# Side-chain choices for a nanobody against a PadR regulator

The target is a transcription regulator PadR N-terminal domain-containing protein.

Target sequence: MNTQFRKGVIEMCVLALIERKDMYGYEIVQSIAYYTEINEGTVYPILRRLTQEEYFVTYLKESTVGPARKYYHMTEKGKGYLGSLKADWDDFSKMVNEILRGEVVE

Starting nanobody, numbered sequentially along the chain: EVQLVESGGGVVQPGGSLRLSCAASGFTESSYQMYWYRQAAGIERELIASISKGRIALYVDSVKGRFTISRDNSENTMYLQMNSLRAEDTGLYYCATALDLDASPPFVWGQGTLVTVSS

Every structure and outcome here is computed, and none comes from measurement.

## The binding loops around target Gln52, Lys70 and Val57

Does mutating the binder's Tyr32 to Arg enhance affinity over the starting design? No, predicted affinity is diminished. Tyr32, in CDR1, only grazes target Gln52, and with arginine the complex cannot be modelled reliably. So faint a contact does not explain the loss. The starting design remains the template, meaning the best design so far, on which each variant is built.

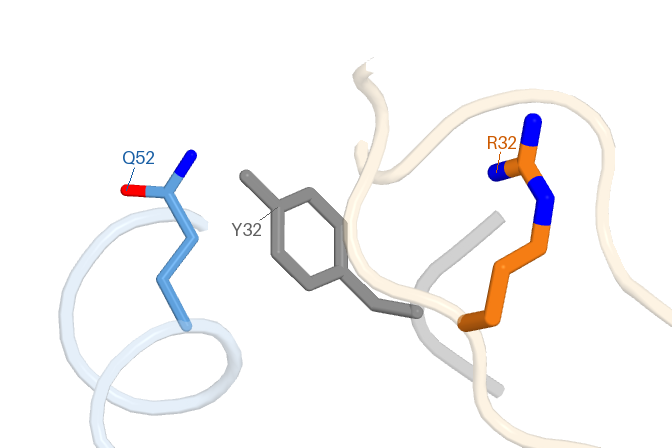
Tyr32 to Arg near target Gln52, with the old side chain gray, the new one orange and target residues blue. Here and below, any dashes link polar atoms that lie close in one sampled model; the text goes by what most predictions agree on, which may be fewer bonds.

Which way does Asp100 to Trp, in CDR3, shift affinity? Downward; affinity is expected to drop. Asp100 lies at the edge of contact with target Lys70, and the variant has no dependable placement on the target. A bulky indole may be hard to fit into this part of the loop. The template keeps its aspartate.

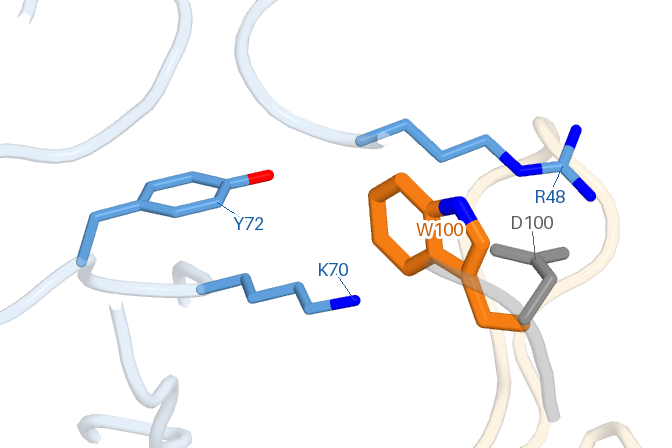
Asp100 to Trp, with target Arg48, Lys70 and Tyr72.

True or false: Leu58 to Ile together with Phe107 to Ile would cost the nanobody some binding? True, binding is predicted to be lost. In the template, CDR2's Leu58 rests against target Val57, Tyr59 and His73, while CDR3's Phe107 covers target Leu60. The variant's binding geometry is uncertain. Isoleucine branches close to the backbone and may fit either patch less well, but neither mutation can be blamed alone. Both are set aside.

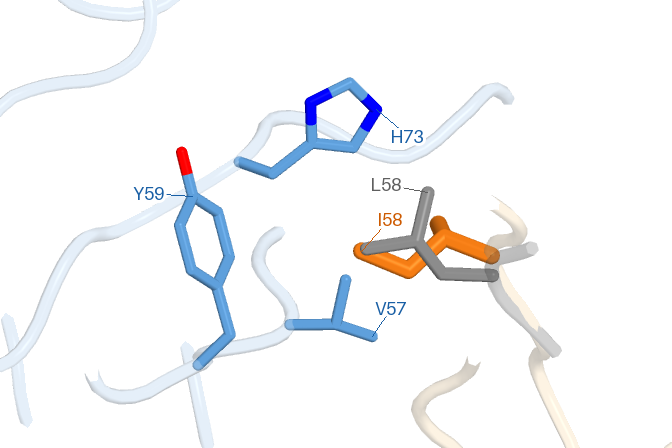
Leu58 to Ile, with target Val57, Tyr59 and His73.

Does Leu58 to Trp, on its own, show enhanced affinity over the template? No, computed affinity is diminished, and leucine stays. No trustworthy structure emerges to show what replaces its packing against target Val57, Tyr59 and His73. Tryptophan is hydrophobic too, so this patch probably cares about size and shape as well.

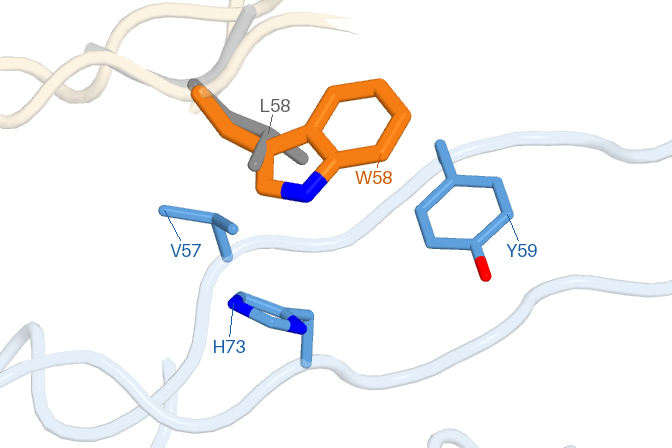
Leu58 to Trp beside target Val57, Tyr59 and His73.

In which direction do Gln33 to Tyr and Asp102 to Glu together move affinity? Downward, by prediction, so neither is kept. Gln33, in CDR1, only brushes target Thr51, Val57 and Thr58. Asp102, in CDR3, forms a salt bridge with target Arg48 and a backbone hydrogen bond to target Lys70. The variant cannot be placed with confidence. Glutamate's extra methylene might upset those polar contacts, or the tyrosine might crowd its neighbours.

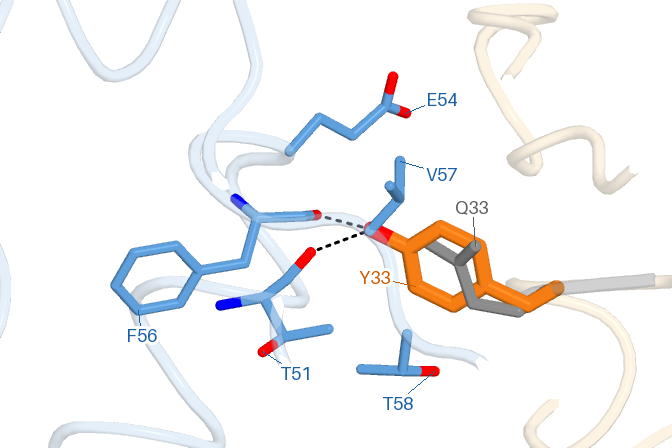
Gln33 to Tyr, with target residues including Thr51, Val57 and Thr58.

Is it true that Ser50 to Tyr, in CDR2, would cost binding? It is false; modelled binding is retained. Serine scarcely reaches target Thr58, whereas tyrosine lies against target Val57. Meanwhile, the binder's Ile56 loses its contact with target Thr75. The gain and loss may cancel, and the template is unchanged.

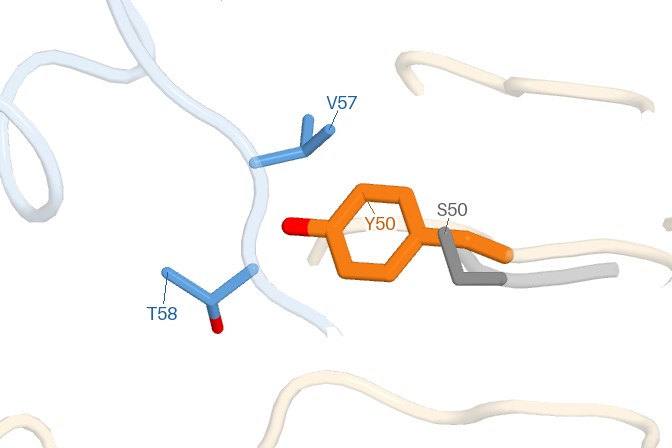
Ser50 to Tyr, with target Val57 and Thr58.

Does a variant with Ala103 to Tyr and Phe107 to Glu improve on the template's affinity? No, predicted affinity is diminished. In the template, these CDR3 residues meet target Tyr44 and Leu60 respectively, but their replacements have no reliable position. A carboxylate is a poor partner for leucine, and tyrosine may overfill alanine's space. Either could account for the result, and both are dropped.

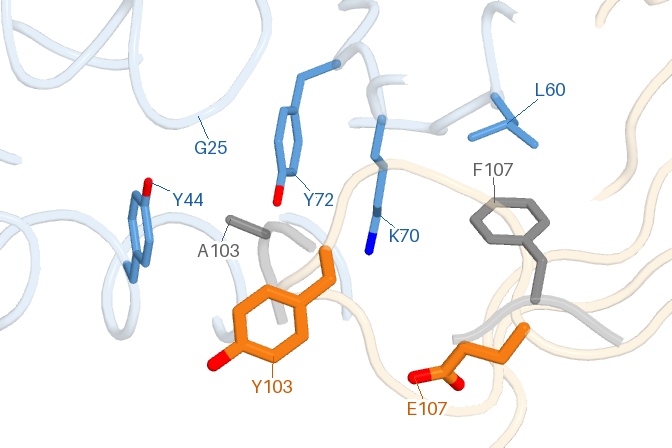
Ala103 to Tyr and Phe107 to Glu, laid onto the template's pose, with target residues including Tyr44, Leu60 and Lys70.

Which way does Gln33 to Ile shift affinity? Neither way; it is expected to stay about the same. Isoleucine trades glutamine's glancing contacts with target Thr51, Val57 and Thr58 for firmer packing against Val57. Two aliphatic side chains suit each other, but this pairing seems to add little. Gln33 stays.

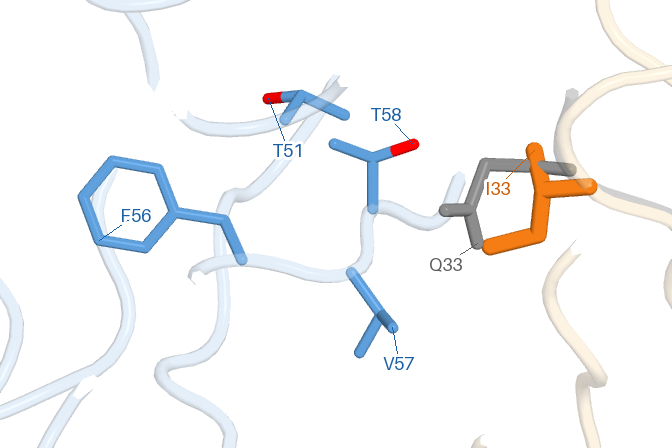
Gln33 to Ile, with target Thr51, Phe56, Val57 and Thr58.

## Around target Thr58 and its strand

True or false: Ala98 to Asp, in CDR3, would cost the nanobody some binding? False; it gains predicted binding. Alanine makes no lasting contact with the target, while aspartate forms a hydrogen bond to target Thr58 and a salt bridge with target Lys70. A backbone hydrogen bond to Lys70 also passes from the binder's Leu101 to Asp100. Giving that lysine a negative partner is the likely source of the gain. This variant becomes the template.

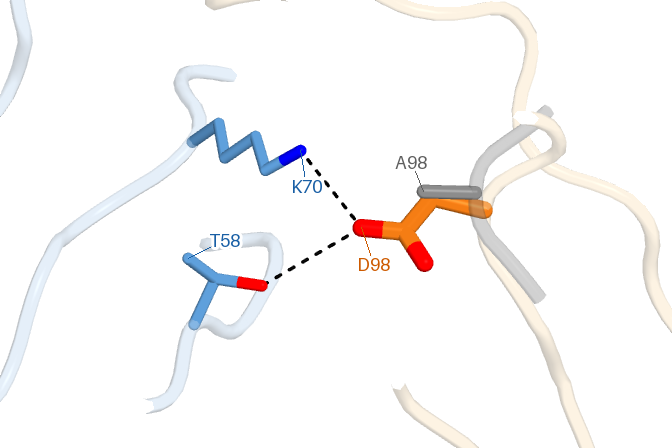
Ala98 to Asp, with target Thr58 and Lys70.

Does Gln33 to Leu enhance affinity over this new template? No, computed affinity is comparable. Gln33 already leans on target Val57 here, and leucine extends the contact to Thr58. The binder's Phe107 also reaches target Tyr59, but its Asp100 loses the backbone bond to target Lys70. Again, a hydrophobic residue at position 33 brings no clear benefit and is not kept.

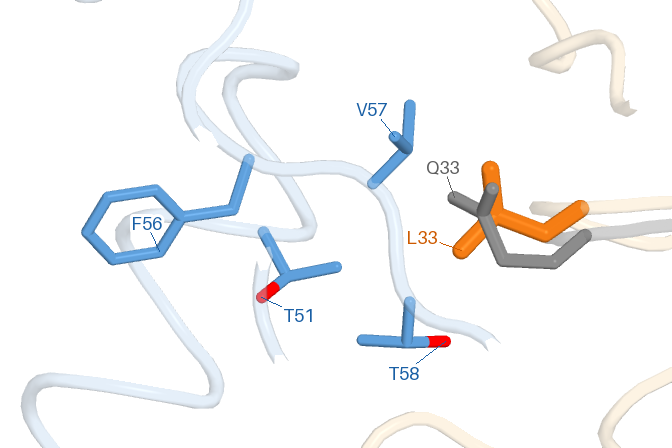
Gln33 to Leu beside target Thr51, Phe56, Val57 and Thr58.

Where does Tyr35 to Asp, in CDR1, send affinity? In neither direction; it is predicted to hold about level. Tyrosine hydrogen-bonds to both the backbone and side chain of target Thr58 and lies against Thr58 and Tyr59, whereas aspartate hardly meets Thr58. The binder also loses Leu58's contact with Tyr59 and Asp100's bond to Lys70.

Neighbouring binder residues may compensate: Gln33 bonds to the Thr58 backbone, Ser52 settles against target Glu54, and Ile56 reaches target Lys77. A well-connected residue is not always indispensable, though the template retains Tyr35.

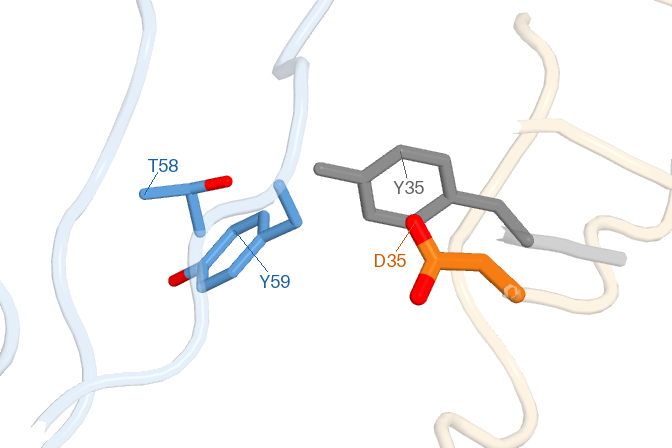
Tyr35 to Asp, with target Thr58 and Tyr59.

Is it true that Phe107 to Tyr would give up some binding? No, modelled binding is retained. Either ring covers target Leu60, which suggests that the shared aromatic face matters more than the added hydroxyl. The binder's Asp98 loses its hydrogen bond to target Thr58 at no evident cost. Phenylalanine remains in the template.

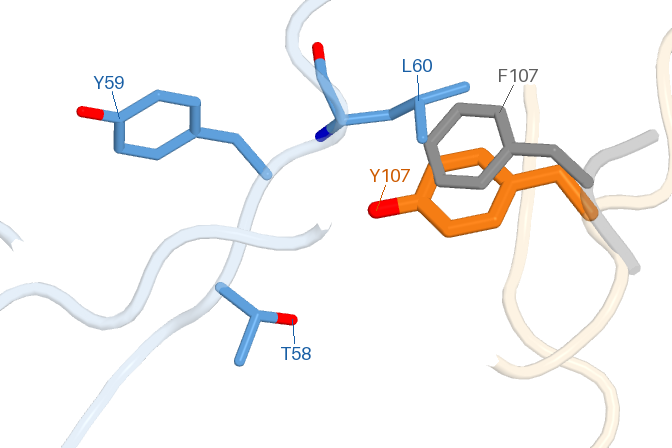
Phe107 to Tyr, with target Thr58, Tyr59 and Leu60.

## The target's Arg48 helix and neighbouring strand

Does Leu101 to Asp, in CDR3, show enhanced affinity over the template? No, predicted affinity is diminished. Leucine spreads across target Arg48, Thr51 and Gln52 on a helix. Aspartate touches only Arg48 and forms no salt bridge with it, despite the opposite charges. The lost nonpolar coverage probably explains the decline, and Leu101 stays.

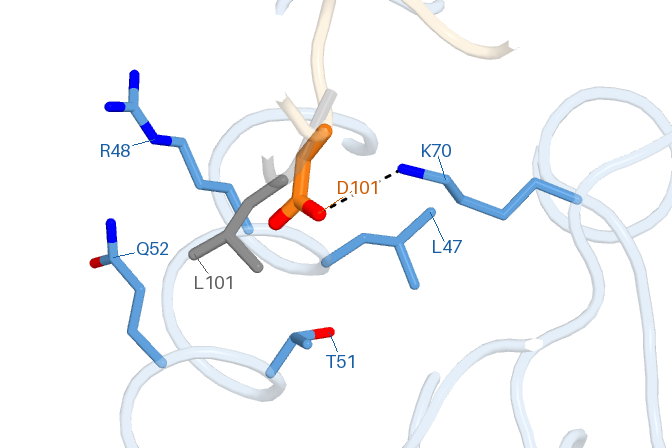
Leu101 to Asp, with target residues including Arg48, Thr51 and Gln52.

Which way does Ser50 to His move affinity? Downward; it is expected to drop, so serine is kept. Histidine presses on target Val57, where serine only skims Val57 and Thr58. The binder's Leu58 loses target Tyr59, while its framework Glu44 gains a hydrogen bond to the backbone of target Thr64. Since the larger tyrosine also meets Val57 without penalty on the earlier template, neither bulk nor these contacts clearly explain the result.

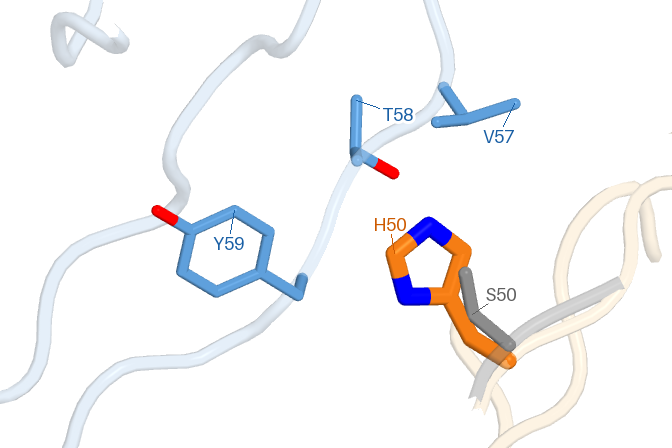
Ser50 to His, with target Val57, Thr58 and Tyr59.

## CDR3 and the loops facing target Glu54 and Thr58

True or false: Pro106 to Asn, in CDR3, would cost the nanobody some binding? False; it gains computed binding. Neither residue holds a steady contact with the target. Elsewhere, the binder's Pro105 now meets target Leu60, and its Glu44 touches target Ser63 and bonds to the Thr64 backbone, although Asp98 loses its bond to target Thr58. Removing proline's ring may let the loop settle more favourably. Asn106 joins Asp98 in the template.

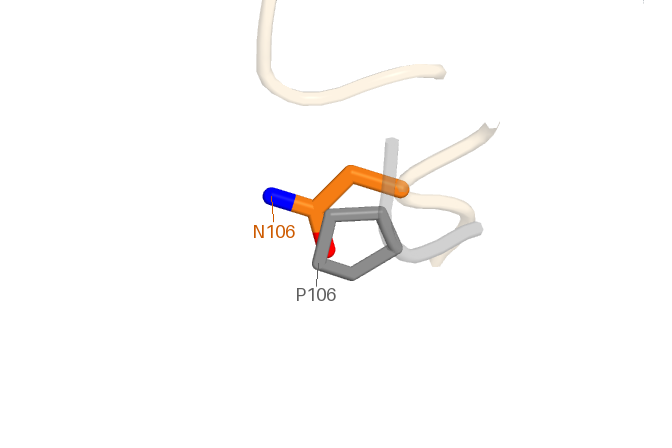
Pro106 to Asn, with no target residue close enough to be drawn.

Do Ala57 to Ile and Asp100 to Ser together enhance affinity over the template? Yes, predicted affinity is enhanced. Binder position 57, in CDR2, has no persistent target contact before or after, and Ser100 makes the same backbone bond to target Lys70 as aspartate does. The binder's Gln33 gains a hydrogen bond to the backbone of target Thr58. The benefit may come indirectly through loop shape, and neither mutation can take the credit alone. Both enter the template.

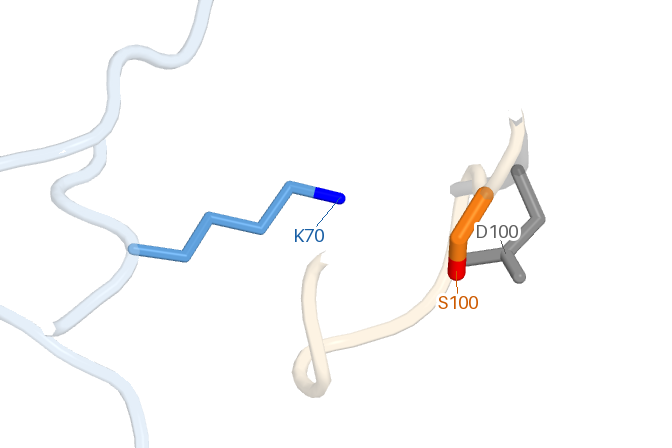
Asp100 to Ser, with target Lys70.

In which direction do Tyr35 to Arg and Ile56 to Thr shift affinity? Downward, and the predicted drop is large. Arg35 keeps tyrosine's hydrogen bonds to target Thr58 and its contact with Tyr59, but no longer packs against Thr58. In CDR2, Thr56 still touches target Val57 and Thr75, and swaps packing on Glu54 for a hydrogen bond. The binder's Phe107 gains target Tyr59, while its Pro105 loses target Lys70.

Such modest changes do not explain so large a fall. Burying more polar groups may be costly, but the two mutations cannot be separated here, and neither is kept.

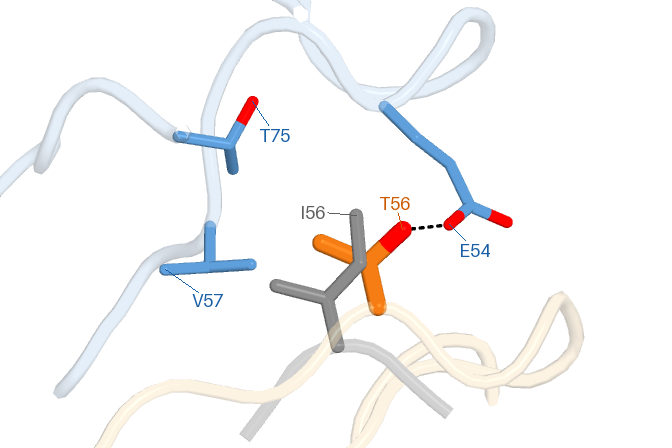
Ile56 to Thr, with target Glu54, Val57 and Thr75.

Is it true that Ile56 to Arg would cost binding? It is false; modelled binding is retained. Arginine keeps isoleucine's contacts with target Glu54 and Thr75 and adds a salt bridge to Glu54. However, it leaves target Val57 and lies against the like charge of Lys77, while the binder's Trp109 loses target Leu60. These effects plausibly balance, and Ile56 stays.

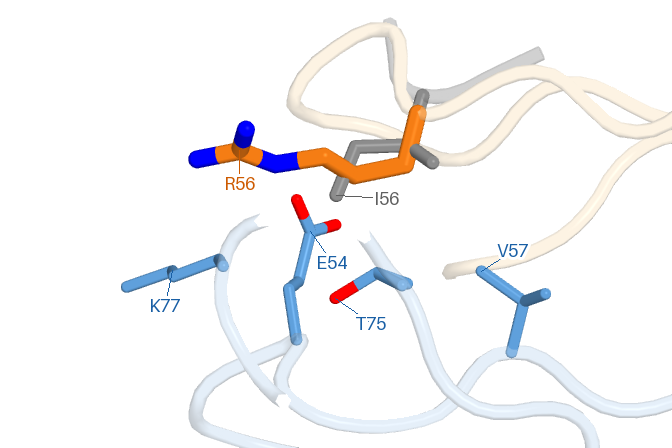
Ile56 to Arg, with target Glu54, Val57, Thr75 and Lys77.

## The whole interface

The best design carries Ala57 to Ile, Ala98 to Asp, Asp100 to Ser and Pro106 to Asn. It is predicted to bind far better than the starting nanobody, and its interface is modelled with confidence.

Its sequence is: EVQLVESGGGVVQPGGSLRLSCAASGFTESSYQMYWYRQAAGIERELIASISKGRIILYVDSVKGRFTISRDNSENTMYLQMNSLRAEDTGLYYCATDLSLDASPNFVWGQGTLVTVSS

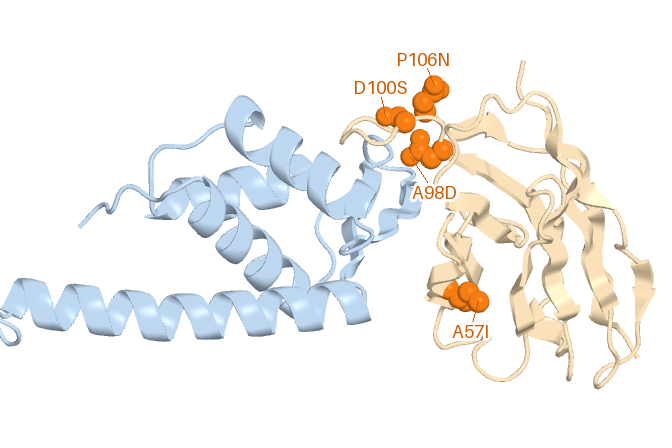
The final complex, with the target pale blue, the binder pale orange and side chains that differ from the start as orange spheres.

What does this target want from a binder? The predictions favor well-placed charge partners: binder Asp98 for target Lys70, Asp102 for Arg48 and framework Arg45 for Glu62, though only Asp98 is tested alone. Hydrogen bonds add support, from binder Gln33 and Tyr35 to target Thr58, Tyr37 to the Leu60 backbone, Ser52 and Gly54 to Glu54, and the CDR3 backbone to Lys70.

They also favor fitted nonpolar surfaces: leucine at binder position 101 against the helix, leucine at 58 against target Tyr59 and His73, and an aromatic ring at 107 sharing target Leu60 with Trp109. Asn106 and the pair Ile57 and Ser100 appear to help indirectly. Binder position 33 tolerates isoleucine or leucine, 35 aspartate, 50 tyrosine and 56 arginine, all without clear gain.

The predictions disfavor tryptophan at binder position 58 or 100, arginine at 32, histidine at 50 and aspartate at 101. They also count against the pairs that remove the ring at 107, against Tyr33 with Glu102 and, most strongly, against Arg35 with Thr56.